Nanobody substitutions against a Catenibacterium mitsuokai glycosylhydrolase

The target was a family 1 glycosylhydrolase from Catenibacterium mitsuokai, in a sequence that may represent only one domain. The site spanned helices, strands and loops, with aromatic side chains lying among charged ones.

Target sequence: MDIYRFSISWARLYPHGDEETPNEEGIKFYDHIFKEVHKAGMRIFLTMNHYAVPLYLVEHYGGWTNRKLIEFYERFATVLFENWGEYIDYFLP

Starting nanobody: QLQLVESGGGLVQAGGSMRLSCAASRNIEDFVMGWHRQAPGKQRELVAKIAGGLTYYADSVKGRFTISRDNTKNTVYLQMNSLKVEDTAVYYCAAATEEYPDDYWGQGTQVTVSS

Modelled complex:
């Protein structure tokens, strides 16, 4: 069994972190990766790196001391799973 | 060490509804749980997946099917509405987690949608 393990960049999908919808170029970037890894017959183990907070959220919300980041992170996780959940065999949010 | 038992399948008229259940032999909170189906002569396909509070649906069932779970009952559900003849298949419950990356499968439950 071949396993591909990677982390998804929060800021690539949400450059500021508080947007209502994800960045389209970020979606295309990861869509290509998930599909190519799947085509190669590999299973995907995904980690979301909550320590890599978009700079905008640090500067304008104060980072993780602001509970609004939980809402923004949940939005990010939701979009990820809605788009690529079919390919994810293990998910470390 | 994980057993999955599907139930709730049967015969239903097109346009009808049916709820499938998947009872697990242990707590499933940390598992990625899913429903798959296999129609006669076709490959098994993913229908829906649930991980924590996150869900995924195949395009063919979006808006018609809902996956949910009750961790206190160690049970995953598939609510199927507006059923079509092409939904006829054996439906399988599946589970995976980091400690058990190979999928666990139930034995399946037949769903037959008549026109």
């Amino acid at each position: 069994m071949d396993i591909y393990r990677f982390s998804i960049s929060w800021a690539r999908l949400y450059p500021h972190g508080d947007e209502e919808t994800p960045n389209e170029e970020g979606i295309k970037f990861y869509d290509h990766i998930f599909k190519e890894v799947h085509k190669a017959g590999m299973r995907i183990f995904l980690t979301m790196n909550h320590y890599a907070v978009p700079l905008y959220l640090v500067e304008h919300y104060g980072g993780w001391t602001n509970r609004k980041l939980i809402e923004f992170y949940e939005r990010f996780a939701t979009v990820l799973f809605e788009n690529w959940g079919e390919y994810i065999d293990y998910f470390l949010p | 060490q994980l057993q999955l038992v599907e139930s709730g399948g049967g015969l239903v008229q097109a346009g009808g509804s049916m709820r499938l259940s998947c009872a697990a032999s242990r707590n499933i909170e940390d598992f990625v749980m899913g429903w798959h189906r296999q129609a006669p002569g076709k490959q098994r396909e993913l229908v829906a997946k649930i991980a924590g509070g996150l869900t995924y649906y195949a395009d063919s069932v979006k808006g018609r099917f809902t996956i949910s779970r009750d961790n206190t009952k160690n049970t995953v559900y598939l609510q199927m509405n507006s059923l079509k003849v092409e939904d006829t298949a054996v439906y399988y419950c599946a589970a995976a987690t980091e400690e058990y990356p190979d999928d666990y499968w139930g034995q399946g439950t037949q769903v037959t949608v008549s026109s």

All structures and binding effects described here were predicted by computation, and none was measured in a laboratory. Residues are numbered sequentially along each chain, not by an antibody scheme.

In the starting model, the binder's CDR2 loop lay against target Ala77, Phe81, Gly85, Glu86, Ile88 and Phe91, and its framework residue Leu46 also met target Glu86. CDR3 reached target Met1, Arg43 and Tyr90. Every substitution was made in the binder, and each variant was built on and compared with the working design, the best one up to that point.

1. The first variant had lysine in place of Val32 in CDR1 and glutamate in place of Pro101 in CDR3. Val32 had grazed target Asp89, while Pro101 had rested on target Met1 and made a backbone hydrogen bond to target Arg43. The pair was predicted to be very harmful. No reliable pose emerged, so the effects of the two new charges could not be traced.

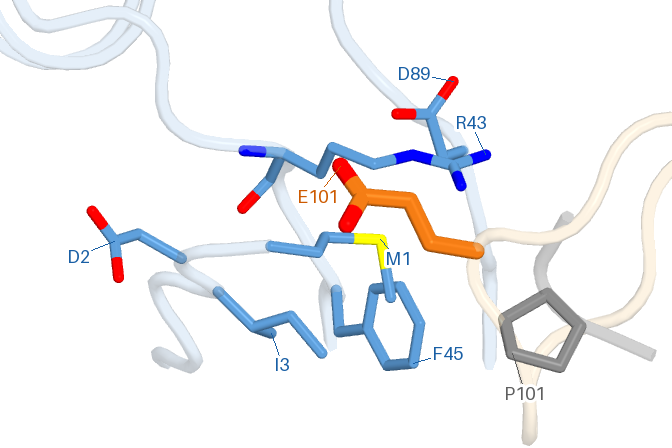
Glutamate (orange) in place of Pro101 (gray), overlaid on the earlier pose, with target residues including Met1, Arg43 and Asp89 in blue. Only one of the repeated predictions is pictured each time, with dashes for its possible hydrogen bonds; some don't hold up in repeat predictions, and the text doesn't count them.

2. Serine went in place of Gly53, a CDR2 residue with no steady target contact. The substitution was predicted to be harmless but brought no gain, and it was not kept. Serine also found no lasting partner, which probably explained the indifference.

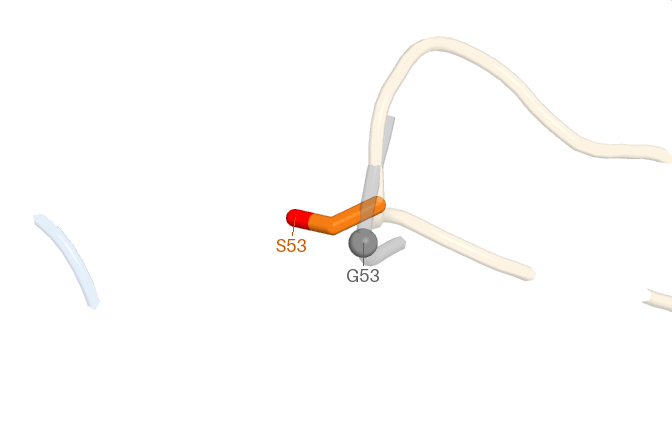
Serine in place of Gly53, with no target residue near enough to draw.

3. This variant combined isoleucine in place of Leu54 in CDR2 with proline in place of Glu98 in CDR3. Leu54 had nestled against target Ala77, Phe81 and Phe91, and Glu98 against target Tyr90. It underperformed in silico and could not be placed with confidence. Isoleucine branches nearer the backbone than leucine and may have fitted the hydrophobic patch poorly, though neither substitution was isolated.

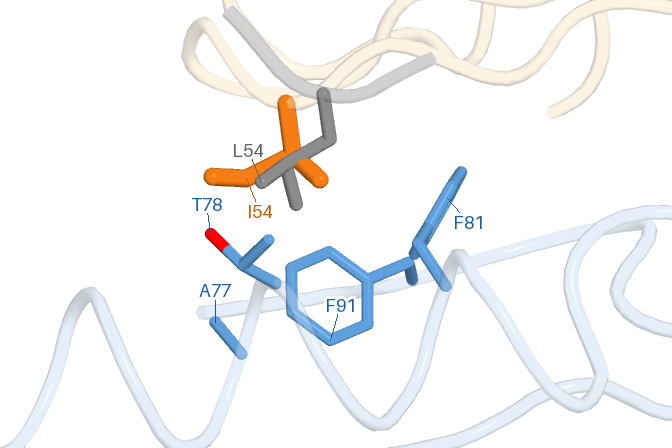
Isoleucine in place of Leu54, beside target Ala77, Thr78, Phe81 and Phe91.

4. Glutamine was put in place of Val32, and glycine in place of Tyr56 in CDR2. Val32 had only brushed target Asp89, whereas Tyr56 had covered target Phe81, Gly85 and Glu86 and hydrogen-bonded to the last. The combination was predicted to be harmful. It gave no dependable pose, and removal of the tyrosine ring was a plausible but unproven cause.

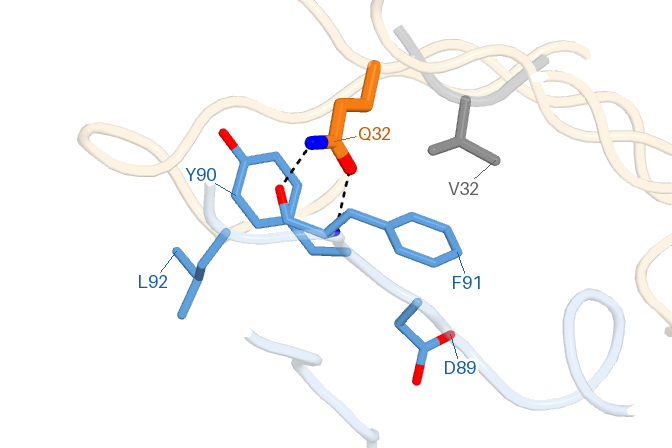
Glutamine in place of Val32, near target Asp89, Tyr90, Phe91 and Leu92.

5. Serine in place of Leu54 was the only substitution, at the position that contacted target Ala77, Phe81 and Phe91. In silico, the variant underperformed the working design. Its placement was uncertain, but a small polar side chain would be expected to leave that nonpolar patch poorly covered.

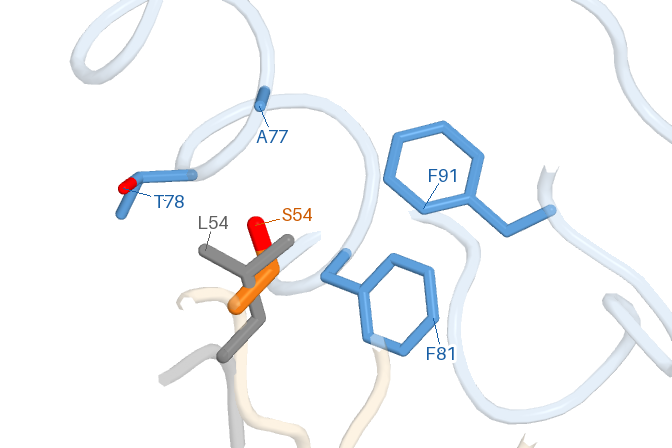
Serine in place of Leu54, with target Ala77, Thr78, Phe81 and Phe91.

6. CDR3 received aspartate in place of Thr97 and glutamate in place of Asp102. Both old residues had been peripheral, with Thr97 skimming target Tyr90 and Asp102 skimming target Met1 and Arg43. Together the substitutions were predicted to be harmful. No trustworthy pose resulted, and such faint original contacts did not explain the loss.

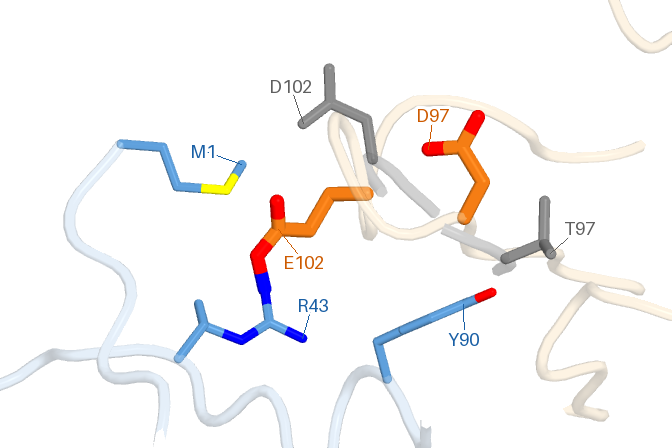
Aspartate in place of Thr97 and glutamate in place of Asp102, near target Met1, Arg43 and Tyr90.

7. Glutamine in place of Leu54 was paired with aspartate in place of Tyr56. The old residues had shared target Phe81 and between them spanned the surface from target Phe91 to Glu86. This variant underperformed by a wide margin in silico, with no settled pose. Two polar replacements probably stripped away hydrophobic packing, and the aspartate may also have been repelled by target Glu86.

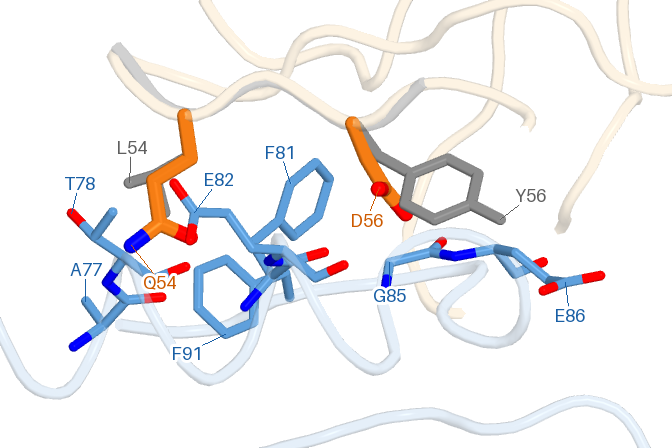
Glutamine in place of Leu54 and aspartate in place of Tyr56, overlaid on the earlier pose near target Phe81, Glu86 and Phe91.

8. Isoleucine was tried in place of Val32, which had made only glancing contact with target Asp89. The change was predicted to be neutral and was not adopted. The larger side chain reached target Ile88, Asp89 and Tyr90, so added contact did not by itself make a better design.

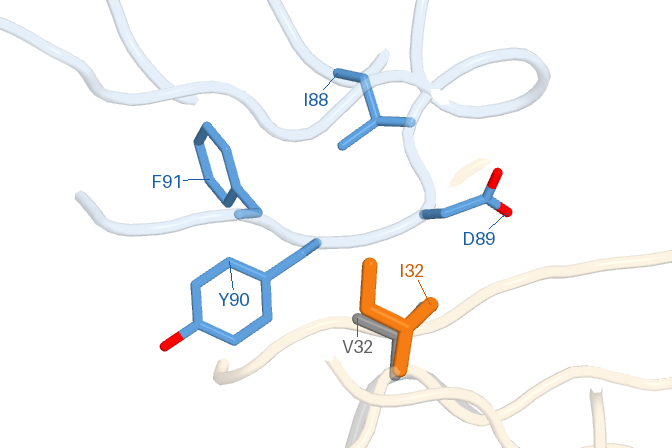
Isoleucine in place of Val32, beside target Ile88, Asp89, Tyr90 and Phe91.

9. The variant carried valine in place of Thr55 in CDR2 and proline in place of Glu98. Thr55 had grazed target Phe81, and Glu98 had leaned on target Tyr90. It outperformed the starting nanobody in silico and became the working design. Pro98 lay against target Phe45 and Tyr90, Val55 lightly met target Phe81 and Glu82, and binder Ala51 gained contact with target Phe91. Proline may have suited the aromatic surface or stiffened CDR3, but the credit belonged to the pair. The result also cast suspicion on the isoleucine in variant 3.

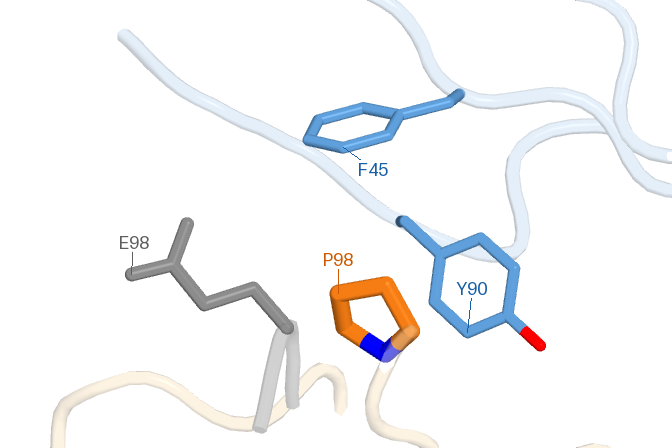
Proline in place of Glu98, with target Phe45 and Tyr90.

10. Next came isoleucine in place of Leu54 and tryptophan in place of Val55. Leu54 had been seated among target Ala77, Thr78, Phe81 and Phe91, while Val55 had scarcely reached target Phe81 and Glu82. The pair was predicted to be strongly harmful. With no reliable pose, altered branching and the bulk of tryptophan both remained possible causes.

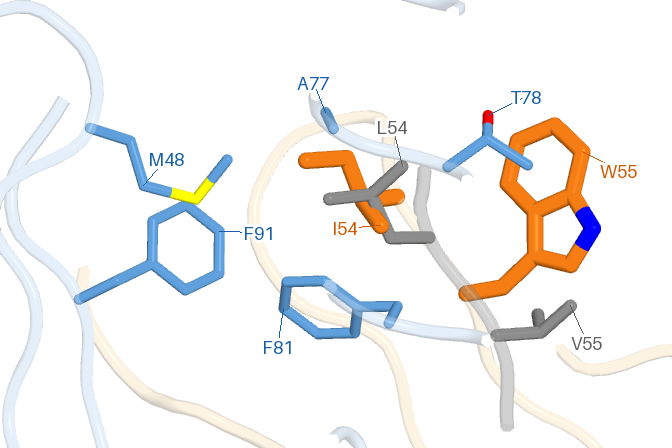
Isoleucine in place of Leu54 and tryptophan in place of Val55, near target Ala77, Thr78, Phe81 and Phe91.

11. Isoleucine in place of Leu54 was combined with tryptophan in place of Tyr56. Both old residues had pressed on target Phe81, and the tyrosine had hydrogen-bonded to target Glu86. The variant greatly underperformed in silico, and its position on the target was unresolved. Both replacements were hydrophobic, which suggested that shape or the tyrosine hydroxyl mattered too.

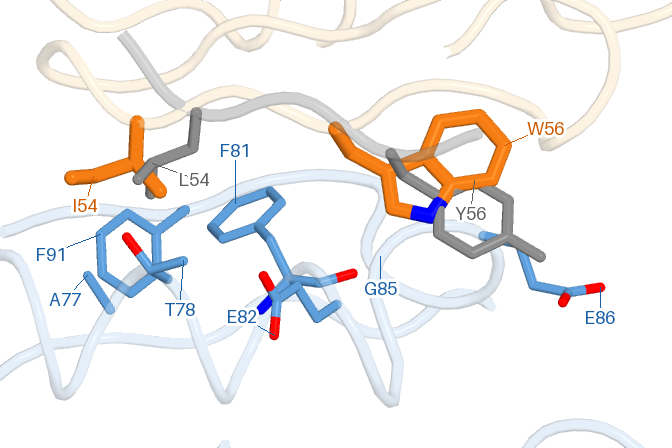
Isoleucine in place of Leu54 and tryptophan in place of Tyr56, near target Phe81, Gly85, Glu86 and Phe91.

12. CDR2 received leucine in place of Lys49 and glutamine in place of Ala51. Lys49 had hydrogen-bonded to the backbone of target Gly85, Glu86 and Ile88, and Ala51 had sat against target Phe81 and Phe91. These substitutions were predicted to be very harmful, and no credible pose was found. Leucine's side chain cannot donate hydrogen bonds to backbone carbonyls, and glutamine may have crowded the two rings. Either could have accounted for the result.

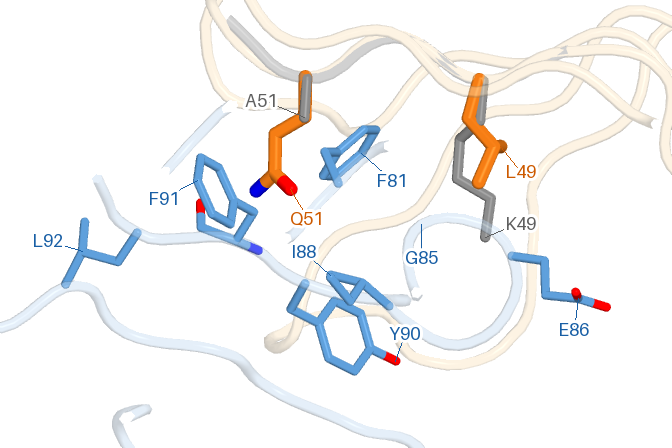
Leucine in place of Lys49 and glutamine in place of Ala51, overlaid on the earlier pose near target Phe81, Gly85, Glu86, Ile88 and Phe91.

13. Leucine went in place of Ala51, and glutamate in place of Asp103 in CDR3. Ala51 had contacted target Phe81 and Phe91, and Asp103 had formed a salt bridge with target Arg43. In silico the variant underperformed severely and lacked a dependable pose. Each substitution kept the general chemistry while adding size, so crowding or a displaced salt bridge seemed possible.

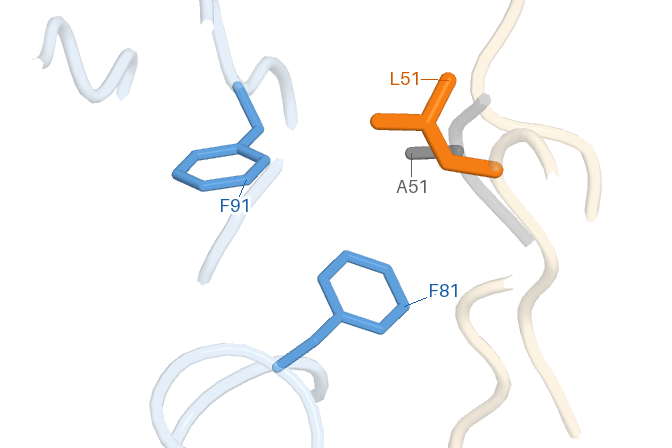
Leucine in place of Ala51, beside target Phe81 and Phe91.

14. This variant had lysine in place of Tyr56 and tyrosine in place of Asp103. Tyr56 had lain across target Phe81, Gly85 and Glu86, and Asp103 had paired with target Arg43. The combination was predicted to be harmful. Lys56 contacted target Phe81, Glu82 and Gly85, hydrogen-bonding to the Glu82 backbone. Tyr103 hydrogen-bonded to target Asp89, which binder Ala96 now also touched. These gains apparently did not repay the lost salt bridge and the lost hydrogen bond to target Glu86.

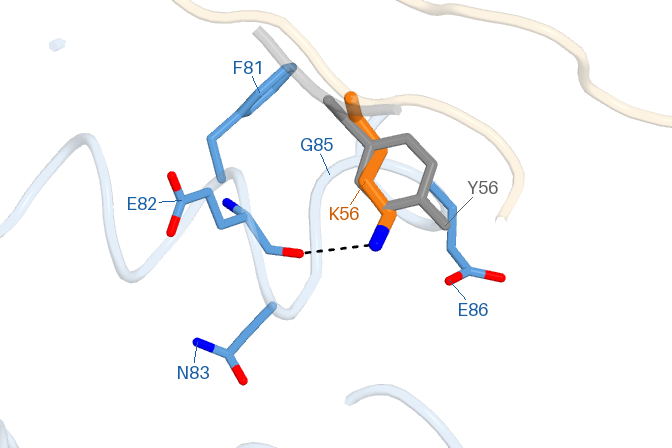
Lysine in place of Tyr56, near target Phe81, Glu82, Gly85 and Glu86.

15. Tyrosine in place of Gly52 in CDR2 accompanied leucine in place of Pro101. Gly52 had had no steady partner, and Pro101 by now only brushed target Met1, Arg43 and Tyr90. The pair was predicted to be helpful and was carried forward. Tyr52 rested on target Phe91 and Pro93, while Leu101 met target Ile3 and Tyr90 and made a backbone hydrogen bond to the latter. Both loops thus appeared to cover more nonpolar surface, although their shares were not separated here.

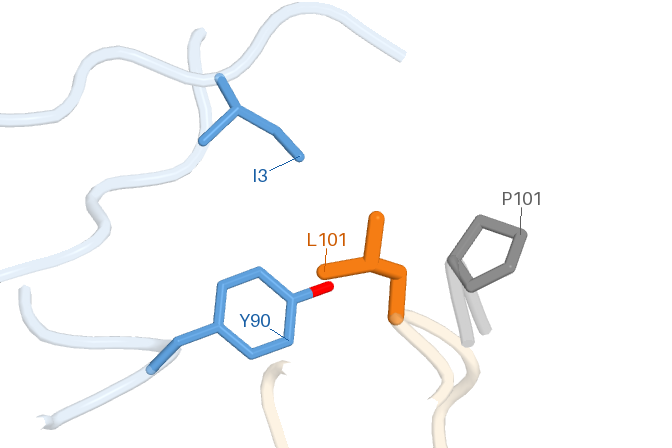
Leucine in place of Pro101, with the old binder overlaid on the new pose beside target Ile3 and Tyr90.

16. Aspartate was tried alone in place of Thr97, which had grazed target Tyr90. The variant outperformed the working design in silico and replaced it. Asp97 itself still made little contact, but binder Pro98 traded target Tyr90 for Leu92, and binder Asp103 gained a hydrogen bond to target Tyr90. The benefit was therefore probably indirect, through a rearranged CDR3. The loss in variant 6 may have reflected the accompanying glutamate or the earlier loop sequence.

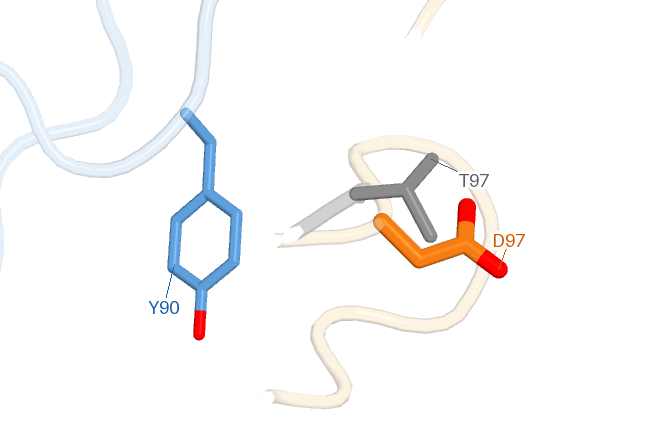
Aspartate in place of Thr97, beside target Tyr90.

17. Proline was put back in place of Leu101, which had been lying on target Ile3, Phe45 and Tyr90 with a backbone hydrogen bond to the tyrosine. The reversal was predicted to be harmful. Proline only skimmed target Met1 and Tyr90, and new contacts from binder Val32 to target Asp89 and binder Tyr56 to target Phe81 did not compensate. This isolated a contribution from leucine, probably through its reach and the backbone hydrogen bond it allowed.

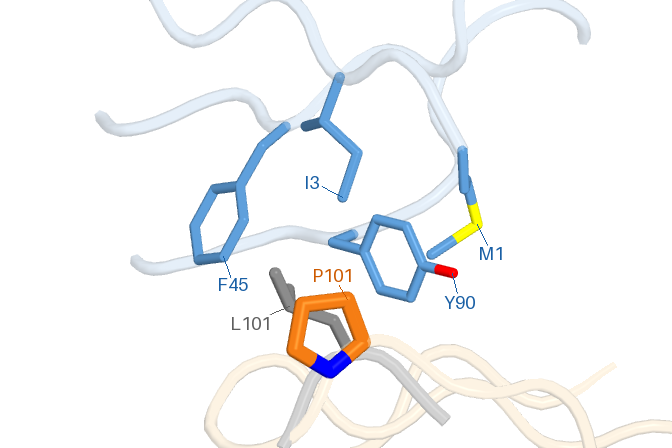
Proline in place of Leu101, near target Met1, Ile3, Phe45 and Tyr90.

The best design was variant 16, which differed from the start by Tyr52, Val55, Asp97, Pro98 and Leu101. It far outperformed the starting nanobody in silico, although its interface was predicted with only moderate confidence.

Final sequence: QLQLVESGGGLVQAGGSMRLSCAASRNIEDFVMGWHRQAPGKQRELVAKIAYGLVYYADSVKGRFTISRDNTKNTVYLQMNSLKVEDTAVYYCAAADPEYLDDYWGQGTQVTVSS

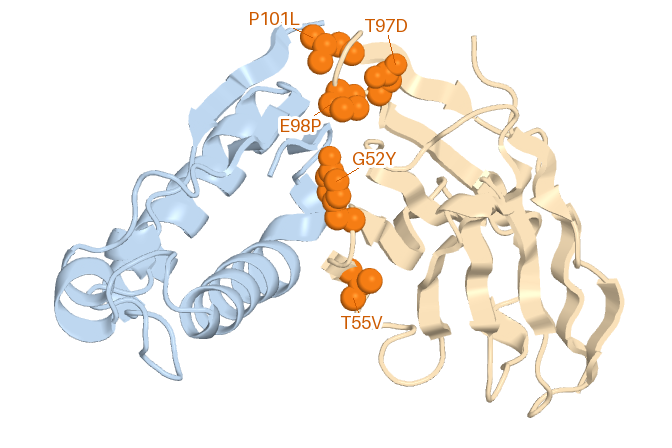
The whole final complex, with the target pale blue, the binder pale orange and the side chains that differ from the start as orange spheres.

Overall, the predictions favored closely fitted nonpolar contact around target Phe81 and Phe91, supplied by a small Ala51 and by Leu54, with an aromatic Tyr52 extending toward target Pro93. Beside this patch, they favored keeping binder Lys49 as a hydrogen bond donor to the target backbone and Tyr56 against target Gly85 and Glu86. In CDR3, the preferred arrangement had Leu101 over target Ile3, Phe45 and Tyr90, Pro98 on target Leu92, and the short acidic Asp103 bridging to target Arg43, with Asp97 apparently supporting the loop. Single substitutions backed Leu54, Asp97 and Leu101, whereas the other preferences rested on pairs.

The predictions argued against polar replacements for binder Leu54, larger residues at position 51, and giving up Lys49, Tyr56 or Asp103. Even conservative exchanges, such as isoleucine at binder position 54 or glutamate at 103, appeared only in variants that underperformed in silico.